Researcher: The target is a type II toxin-antitoxin system HicB family antitoxin from Oscillospiraceae.

Target sequence: MIYSYPGCFFQRPDGKYCVVFSDLNNLAAFGSSFDQALANAVNLLAGYIYNLIMKKERIPEPSDIQTLRPYVGDGYSRAFFQTVNVDVDEYAKYYYNSKTEATVTLPRWLEEYARREQIDISAVIQAYLTERYNKQHTVG

Starting minibinder: SFSEEELRELAERLVSPDTTPEELFEIYDIMREMSLEELFRLGDLAEEAAEATGYSPFWGFFQ

Modeller: All the structures and binding outcomes here are computed, not measured.

Researcher: Say we engineer P21R/L36I/G43A into the binder. Gain, loss, or no real change?

Modeller: No real change is predicted, so the starting design remains the parent. R21, in helix 2, gains a hydrogen bond to target Y96. In helix 3, A43 packs against target F30, while I36 keeps target F10 and Y76 but loses C18. The pose shifts, and the added contacts bring no net benefit.

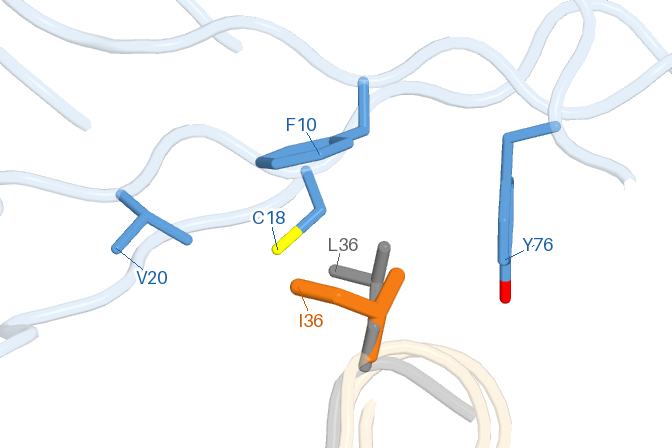
Binder swap L36I near target F10, C18, V20 and Y76, with the old side chain gray, the new one orange and target residues blue. Only one of the repeated predictions is pictured each time, with dashes for its possible hydrogen bonds; a bond that most other predictions lack is treated as absent in the text.

Researcher: Can you tell me whether L36W/L39F improves or worsens binding?

Modeller: It worsens predicted binding, leaving no reliable pose. These helix 3 leucines both meet target C18, with L39 also reaching target A28. Larger aromatic rings may crowd that surface.

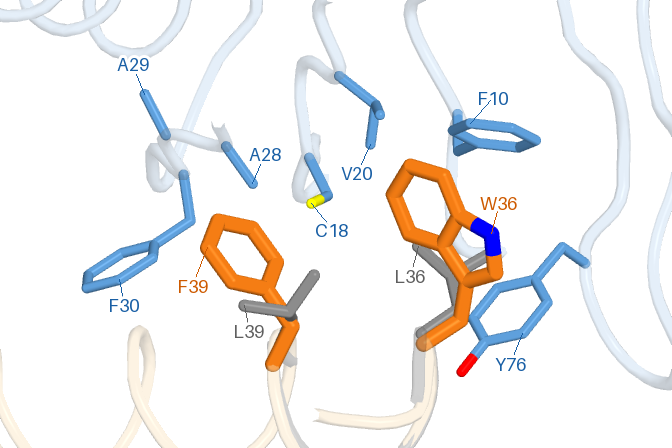
L36W/L39F overlaid on the parent's pose, near target F10, C18, A28 and Y76.

Researcher: Would R32K/L39M/F40W be a gain or a loss?

Modeller: A predicted loss, with the binder's placement uncertain. The parent's R32, in helix 2, hydrogen-bonds to target Y48, and its F40, in helix 3, nestles among target F10, R12, Y17, C18 and Y76. Lysine has less reach and tryptophan needs more room, but L39M could also contribute.

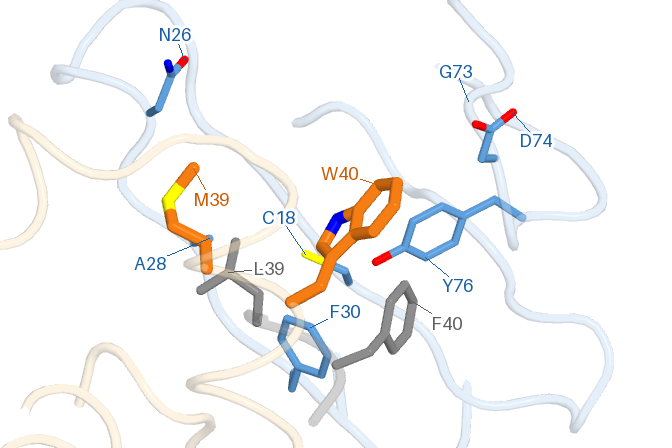
F40W and L39M near target C18, A28, F30 and Y76.

Researcher: Suppose we introduce L39P/G43E. Gain, loss, or no real change?

Modeller: Loss, by the prediction, and no dependable pose. Proline may disrupt helix 3 where L39 covers target C18 and A28. Glutamate puts a charge where G43 just grazes the nonpolar ring of target F30.

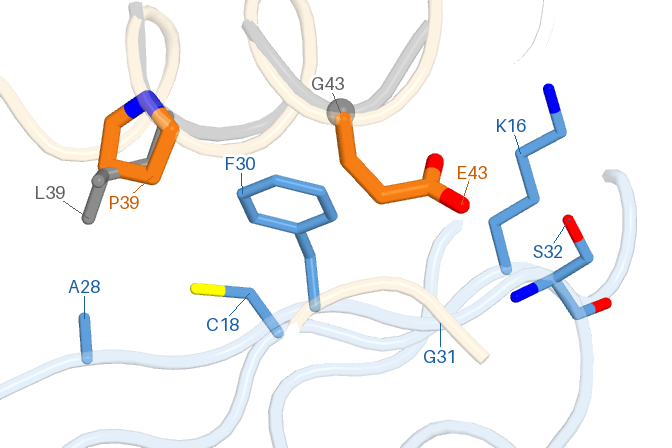
L39P/G43E overlaid on the parent's pose, near target C18, A28 and F30.

Researcher: Does R32L/F40Y/E47T improve or worsen binding?

Modeller: It is predicted to worsen it, and the arrangement is unresolved. Leucine cannot make R32's hydrogen bond, tyrosine adds a hydroxyl at F40's packing site, and threonine cannot keep the salt bridge from helix 3's E47 to target K16. Any of these could matter.

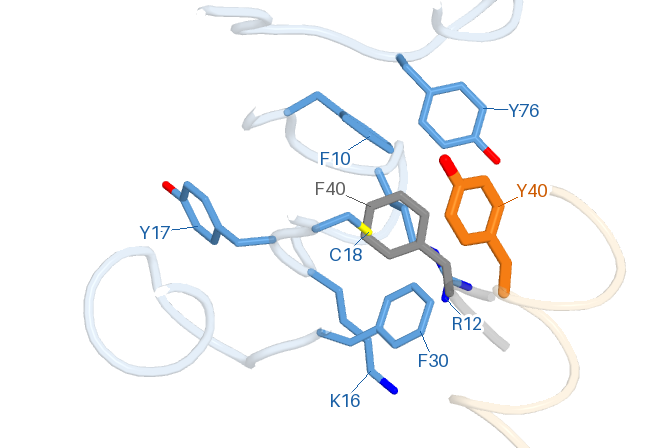
F40Y near target F10, R12, Y17, C18 and Y76.

Researcher: Would G43A/G60S/Q63N be a gain or a loss?

Modeller: A computed loss, without a trustworthy pose. In the parent's terminal loop, G60 skims target L44 and Q63 rests against target Y95. Since G43A was tolerated in the first trial, the loop swaps are suspects, though that is only an inference.

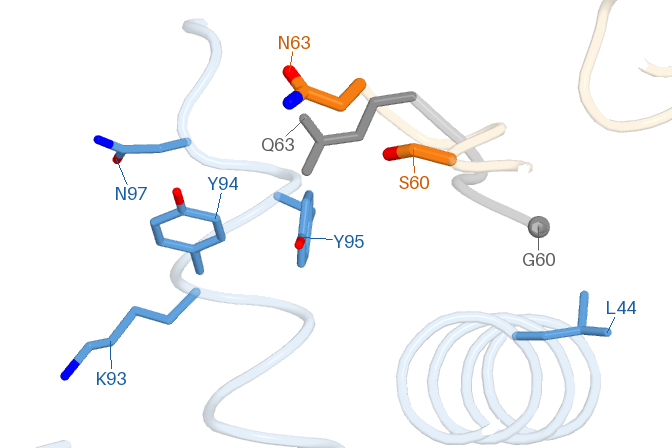
Q63N and G60S near target L44, Y94 and Y95.

Researcher: Say we build in L14E/L39F/L42F. Gain, loss, or no real change?

Modeller: A loss is expected, and the docking becomes uncertain. The parent's L42, in helix 3, packs against target F30, which L14 brushes from helix 1. A charge and extra bulk may suit that area poorly, and L39F again enlarges the side chain over target A28.

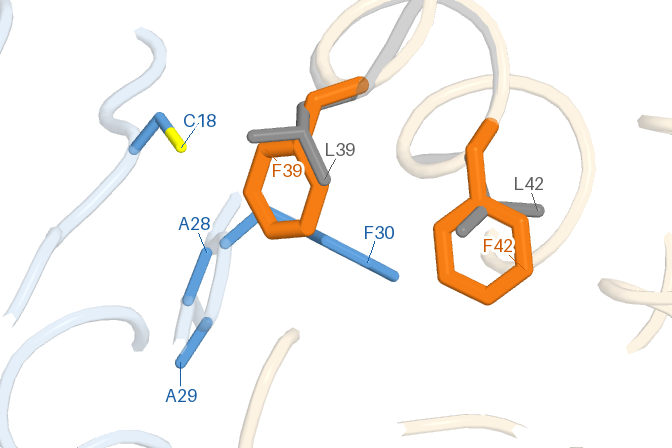
L39F and L42F overlaid on the parent's pose, near target C18, A28 and F30.

Researcher: Can you tell me whether P21L/D44Q helps or hurts?

Modeller: It hurts predicted binding, and no clear pose emerges. The parent's P21 has no lasting target contact, whereas D44, in helix 3, forms salt bridges with target R12 and K16. Losing that negative charge is the likelier cause.

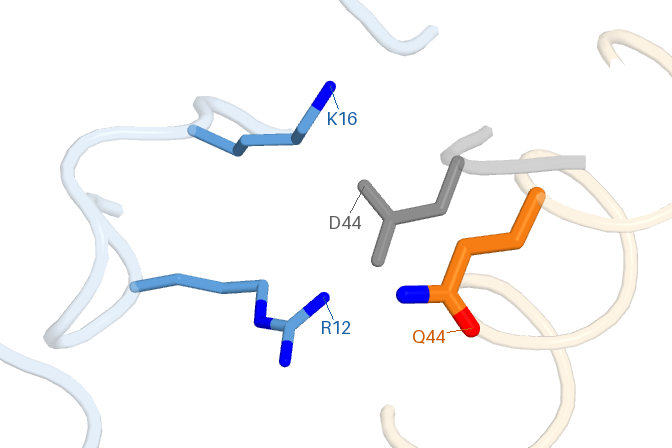
D44Q beside target R12 and K16.

Researcher: Would D44Y/F62S be a gain or a loss?

Modeller: A modelled loss, with placement in doubt. Tyrosine also removes D44's charge, while serine takes away the loop ring lying against target G47. Their effects cannot be separated.

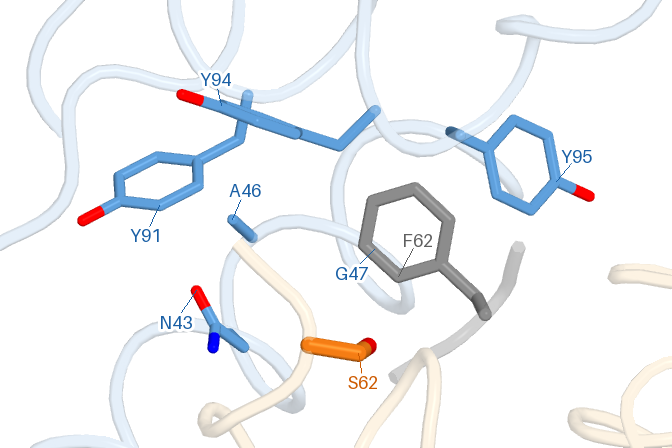
F62S overlaid on the parent's pose, near target N43, G47 and Y95.

Researcher: Say we make G43L/F62I. Gain, loss, or no real change?

Modeller: Predicted loss, with no settled pose. Leucine may be too large for the space between binder position 43 and target F30. Isoleucine keeps position 62 nonpolar but changes its shape against target G47.

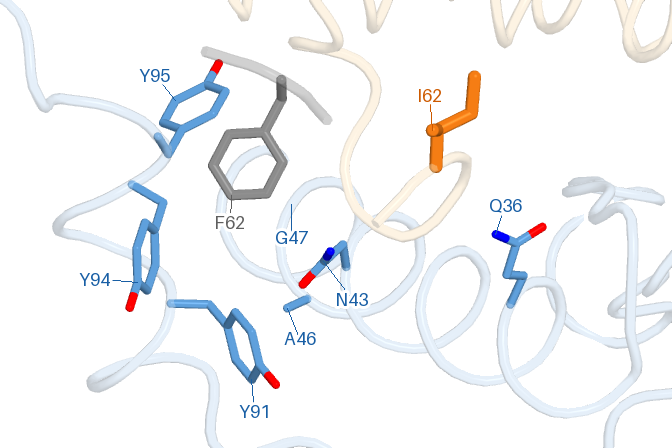
F62I overlaid on the parent's pose, near target N43, G47 and Y95.

Researcher: Does P21A/F40M improve or worsen binding?

Modeller: It worsens it in the prediction, leaving the pose unreliable. With P21 making no stable contact, suspicion falls on F40M. Flexible methionine may fill the site by target F10 and Y76 less well than a flat ring.

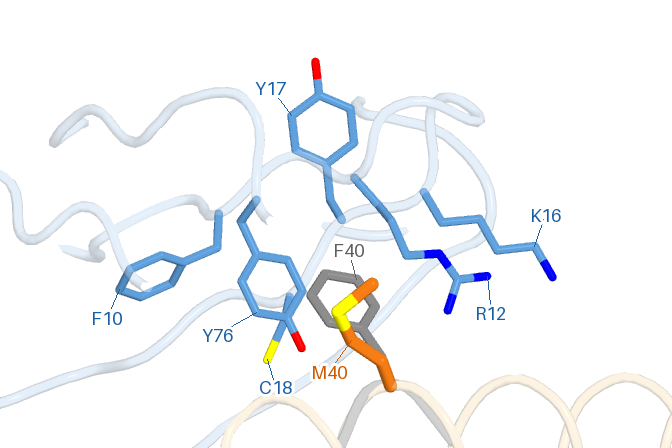
F40M overlaid on the parent's pose, near target F10, R12, C18 and Y76.

Researcher: Would L36F/L42I/A46K be a gain or a loss?

Modeller: An expected loss, with no convincing placement. The parent's L42 and A46 both meet target F30 from helix 3, so a long, charged lysine may intrude there. Phenylalanine at 36 could also crowd target F10 and Y76.

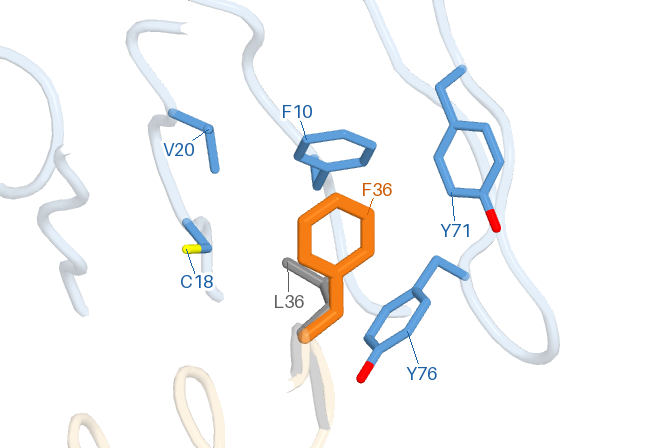
L36F overlaid on the parent's pose, near target F10, C18 and Y76.

Researcher: Say we engineer in L36I/W59F. Gain, loss, or no real change?

Modeller: A predicted gain, and this becomes the parent. In the loop, W59 only grazed target N43, whereas F59 packs against target F30. I36 again keeps target F10 and Y76 and loses C18. Binder R32 adds a hydrogen bond to the backbone of target N25, while binder E47 loses one to target S32. The smaller ring at 59 may seat the loop better, but neither swap is tested alone.

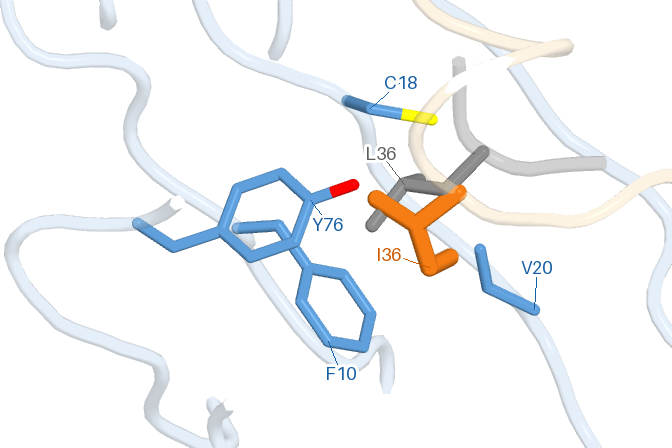
L36I near target F10, C18, V20 and Y76.

Researcher: Can you tell me whether M31S/F40R improves or worsens binding?

Modeller: It greatly worsens predicted binding, with no credible pose. Serine shortens the helix 2 side chain that now covers target A28. Arginine replaces F40's ring with a positive charge beside target R12 and K16, which probably repel it.

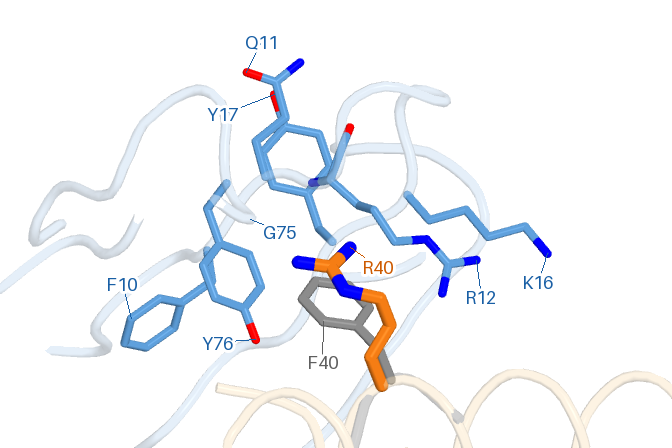
F40R overlaid on the parent's pose, near target F10, R12, K16 and Y76.

Researcher: Would L42F/E47K/F62E be a gain or a loss?

Modeller: A large predicted loss, and the pose is indeterminate. E47K turns the salt bridge with target K16 into a pairing of like charges. F62E removes the ring now lying against target Y96, and L42F adds bulk near target F30. All could contribute.

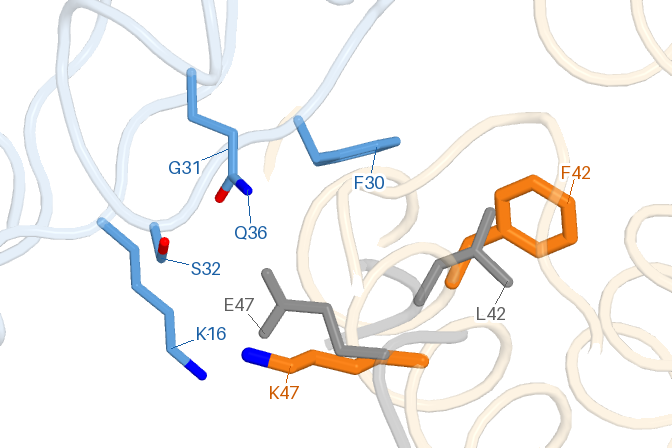
E47K and L42F near target K16, F30 and S32.

Researcher: Suppose we make R32Q/F61M. Gain, loss, or no real change?

Modeller: A steep computed loss, without a reliable arrangement. The parent's R32 hydrogen-bonds to target Y48 and the backbone of target L24 and N25, a network that shorter glutamine probably cannot span. The loop's F61 lies against target L44, G47 and Y48, so methionine may alter that packing too.

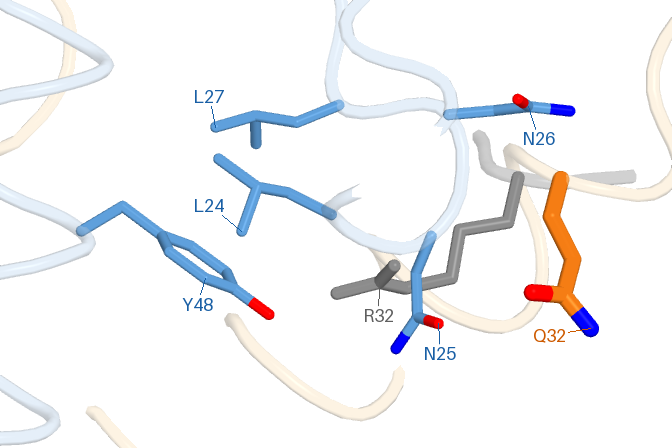
R32Q near target L24, N25 and Y48.

Researcher: Does G60N/F61R/F62L improve or worsen binding?

Modeller: It greatly improves predicted binding and becomes the parent, keeping L36I/W59F. The new residues' own contacts don't explain it: R61 has no persistent partner, and N60 and L62 only skim target Y95 and its surroundings. Elsewhere, binder L14 and P57 gain packing against target F30, and binder F25 against target G47, while helix 2 loses some against target L27 and A28. The loop may be settling differently, with F59 now at target L44 and G47, where F61 was.

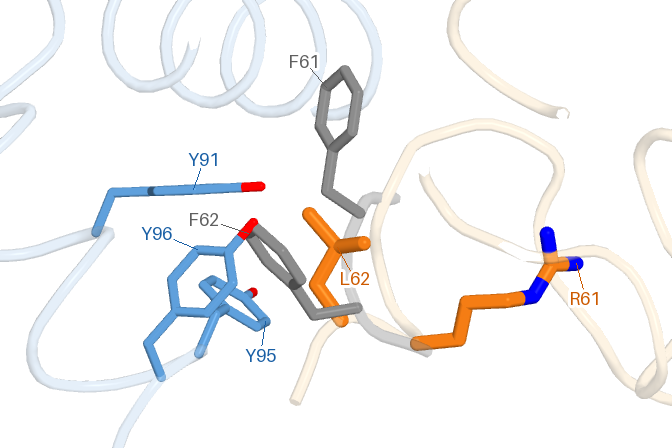
F61R and F62L near target Y91, Y95 and Y96, with the old binder overlaid on the new pose.

Researcher: Would F25Y/Q63F be a gain or a loss?

Modeller: A large modelled loss. In helix 2, F25 packs against target G47, Y48 and N51, but Y25 keeps only N51. The binder's loop also loses P57's contact with target F30 and F58's with target N43 and L44. Position 63 has no consistent contact either way, so the added hydroxyl at 25 is the likelier cause.

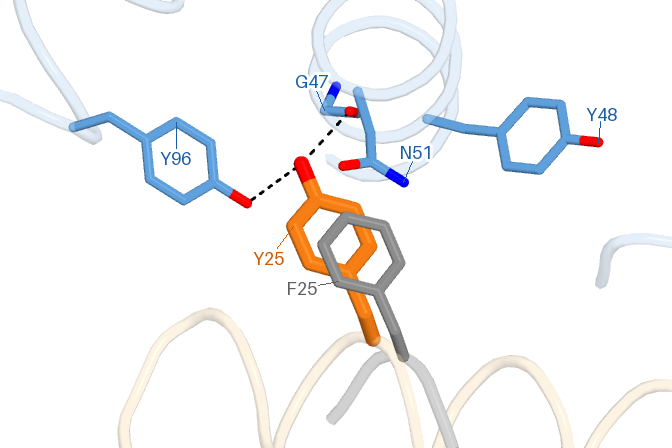
F25Y near target G47, Y48, N51 and Y96.

Researcher: Say we engineer in R32G/G43A/Q63N. Gain, loss, or no real change?

Modeller: A predicted loss. G32 makes a backbone hydrogen bond to target N26 but gives up arginine's bonds to target L24, N25 and Y48. Binder A43 and L39 gain packing against target F30 as binder L14, L42 and A46 lose it, and N63 hardly reaches target Y95. The missing arginine network plausibly matters most.

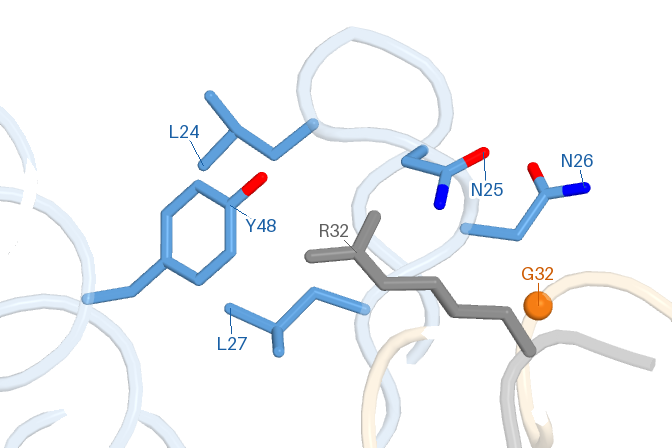
R32G near target L24, N25, N26, L27 and Y48.

Researcher: Which design is best overall, and what does this target want?

Modeller: The best carries L36I/W59F/G60N/F61R/F62L. It is predicted to bind far better than the start, with a confidently modelled interface.

Final binder: SFSEEELRELAERLVSPDTTPEELFEIYDIMREMSIEELFRLGDLAEEAAEATGYSPFFNRLQ

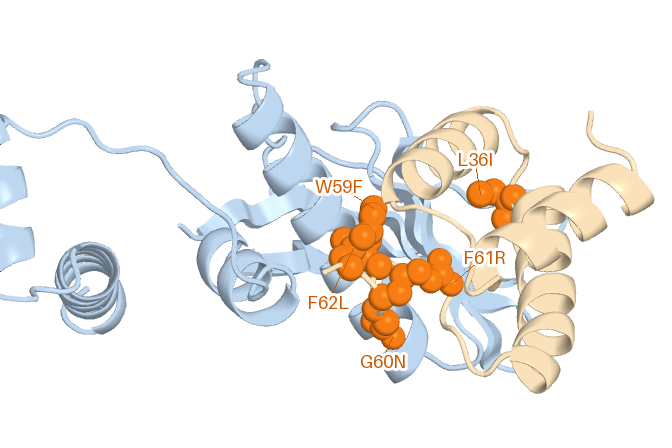
The final complex, with the target pale blue, the binder pale orange and side chains that differ from the start as orange spheres.

Modeller: The predictions favor nonpolar packing flanked by matched polar contacts, though grouped swaps leave each position's preference an inference.

In binder helix 2, they favor phenylalanine at 25 against target G47 and Y48, and arginine at 32 for target Y48 and the L24 and N25 backbone. In helix 3, they favor isoleucine or leucine at 36 and phenylalanine at 40 against target F10, leucine at 39 over target A28, and acidic residues at 44 and 47 facing the basic patch of target R12 and K16.

Target F30 draws nonpolar side chains from binder L14, M31, L42, A46, P57 and F58. The binder's F58 and F59, with Y28, cover target L44, while positions 60 to 63 need little direct contact.

The predictions argue against aromatic bulk at binder positions 36, 39 and 42, large side chains at 43 and 46, a hydroxyl on F25, replacing R32 or F40, and removing or reversing the charges that face target R12 and K16.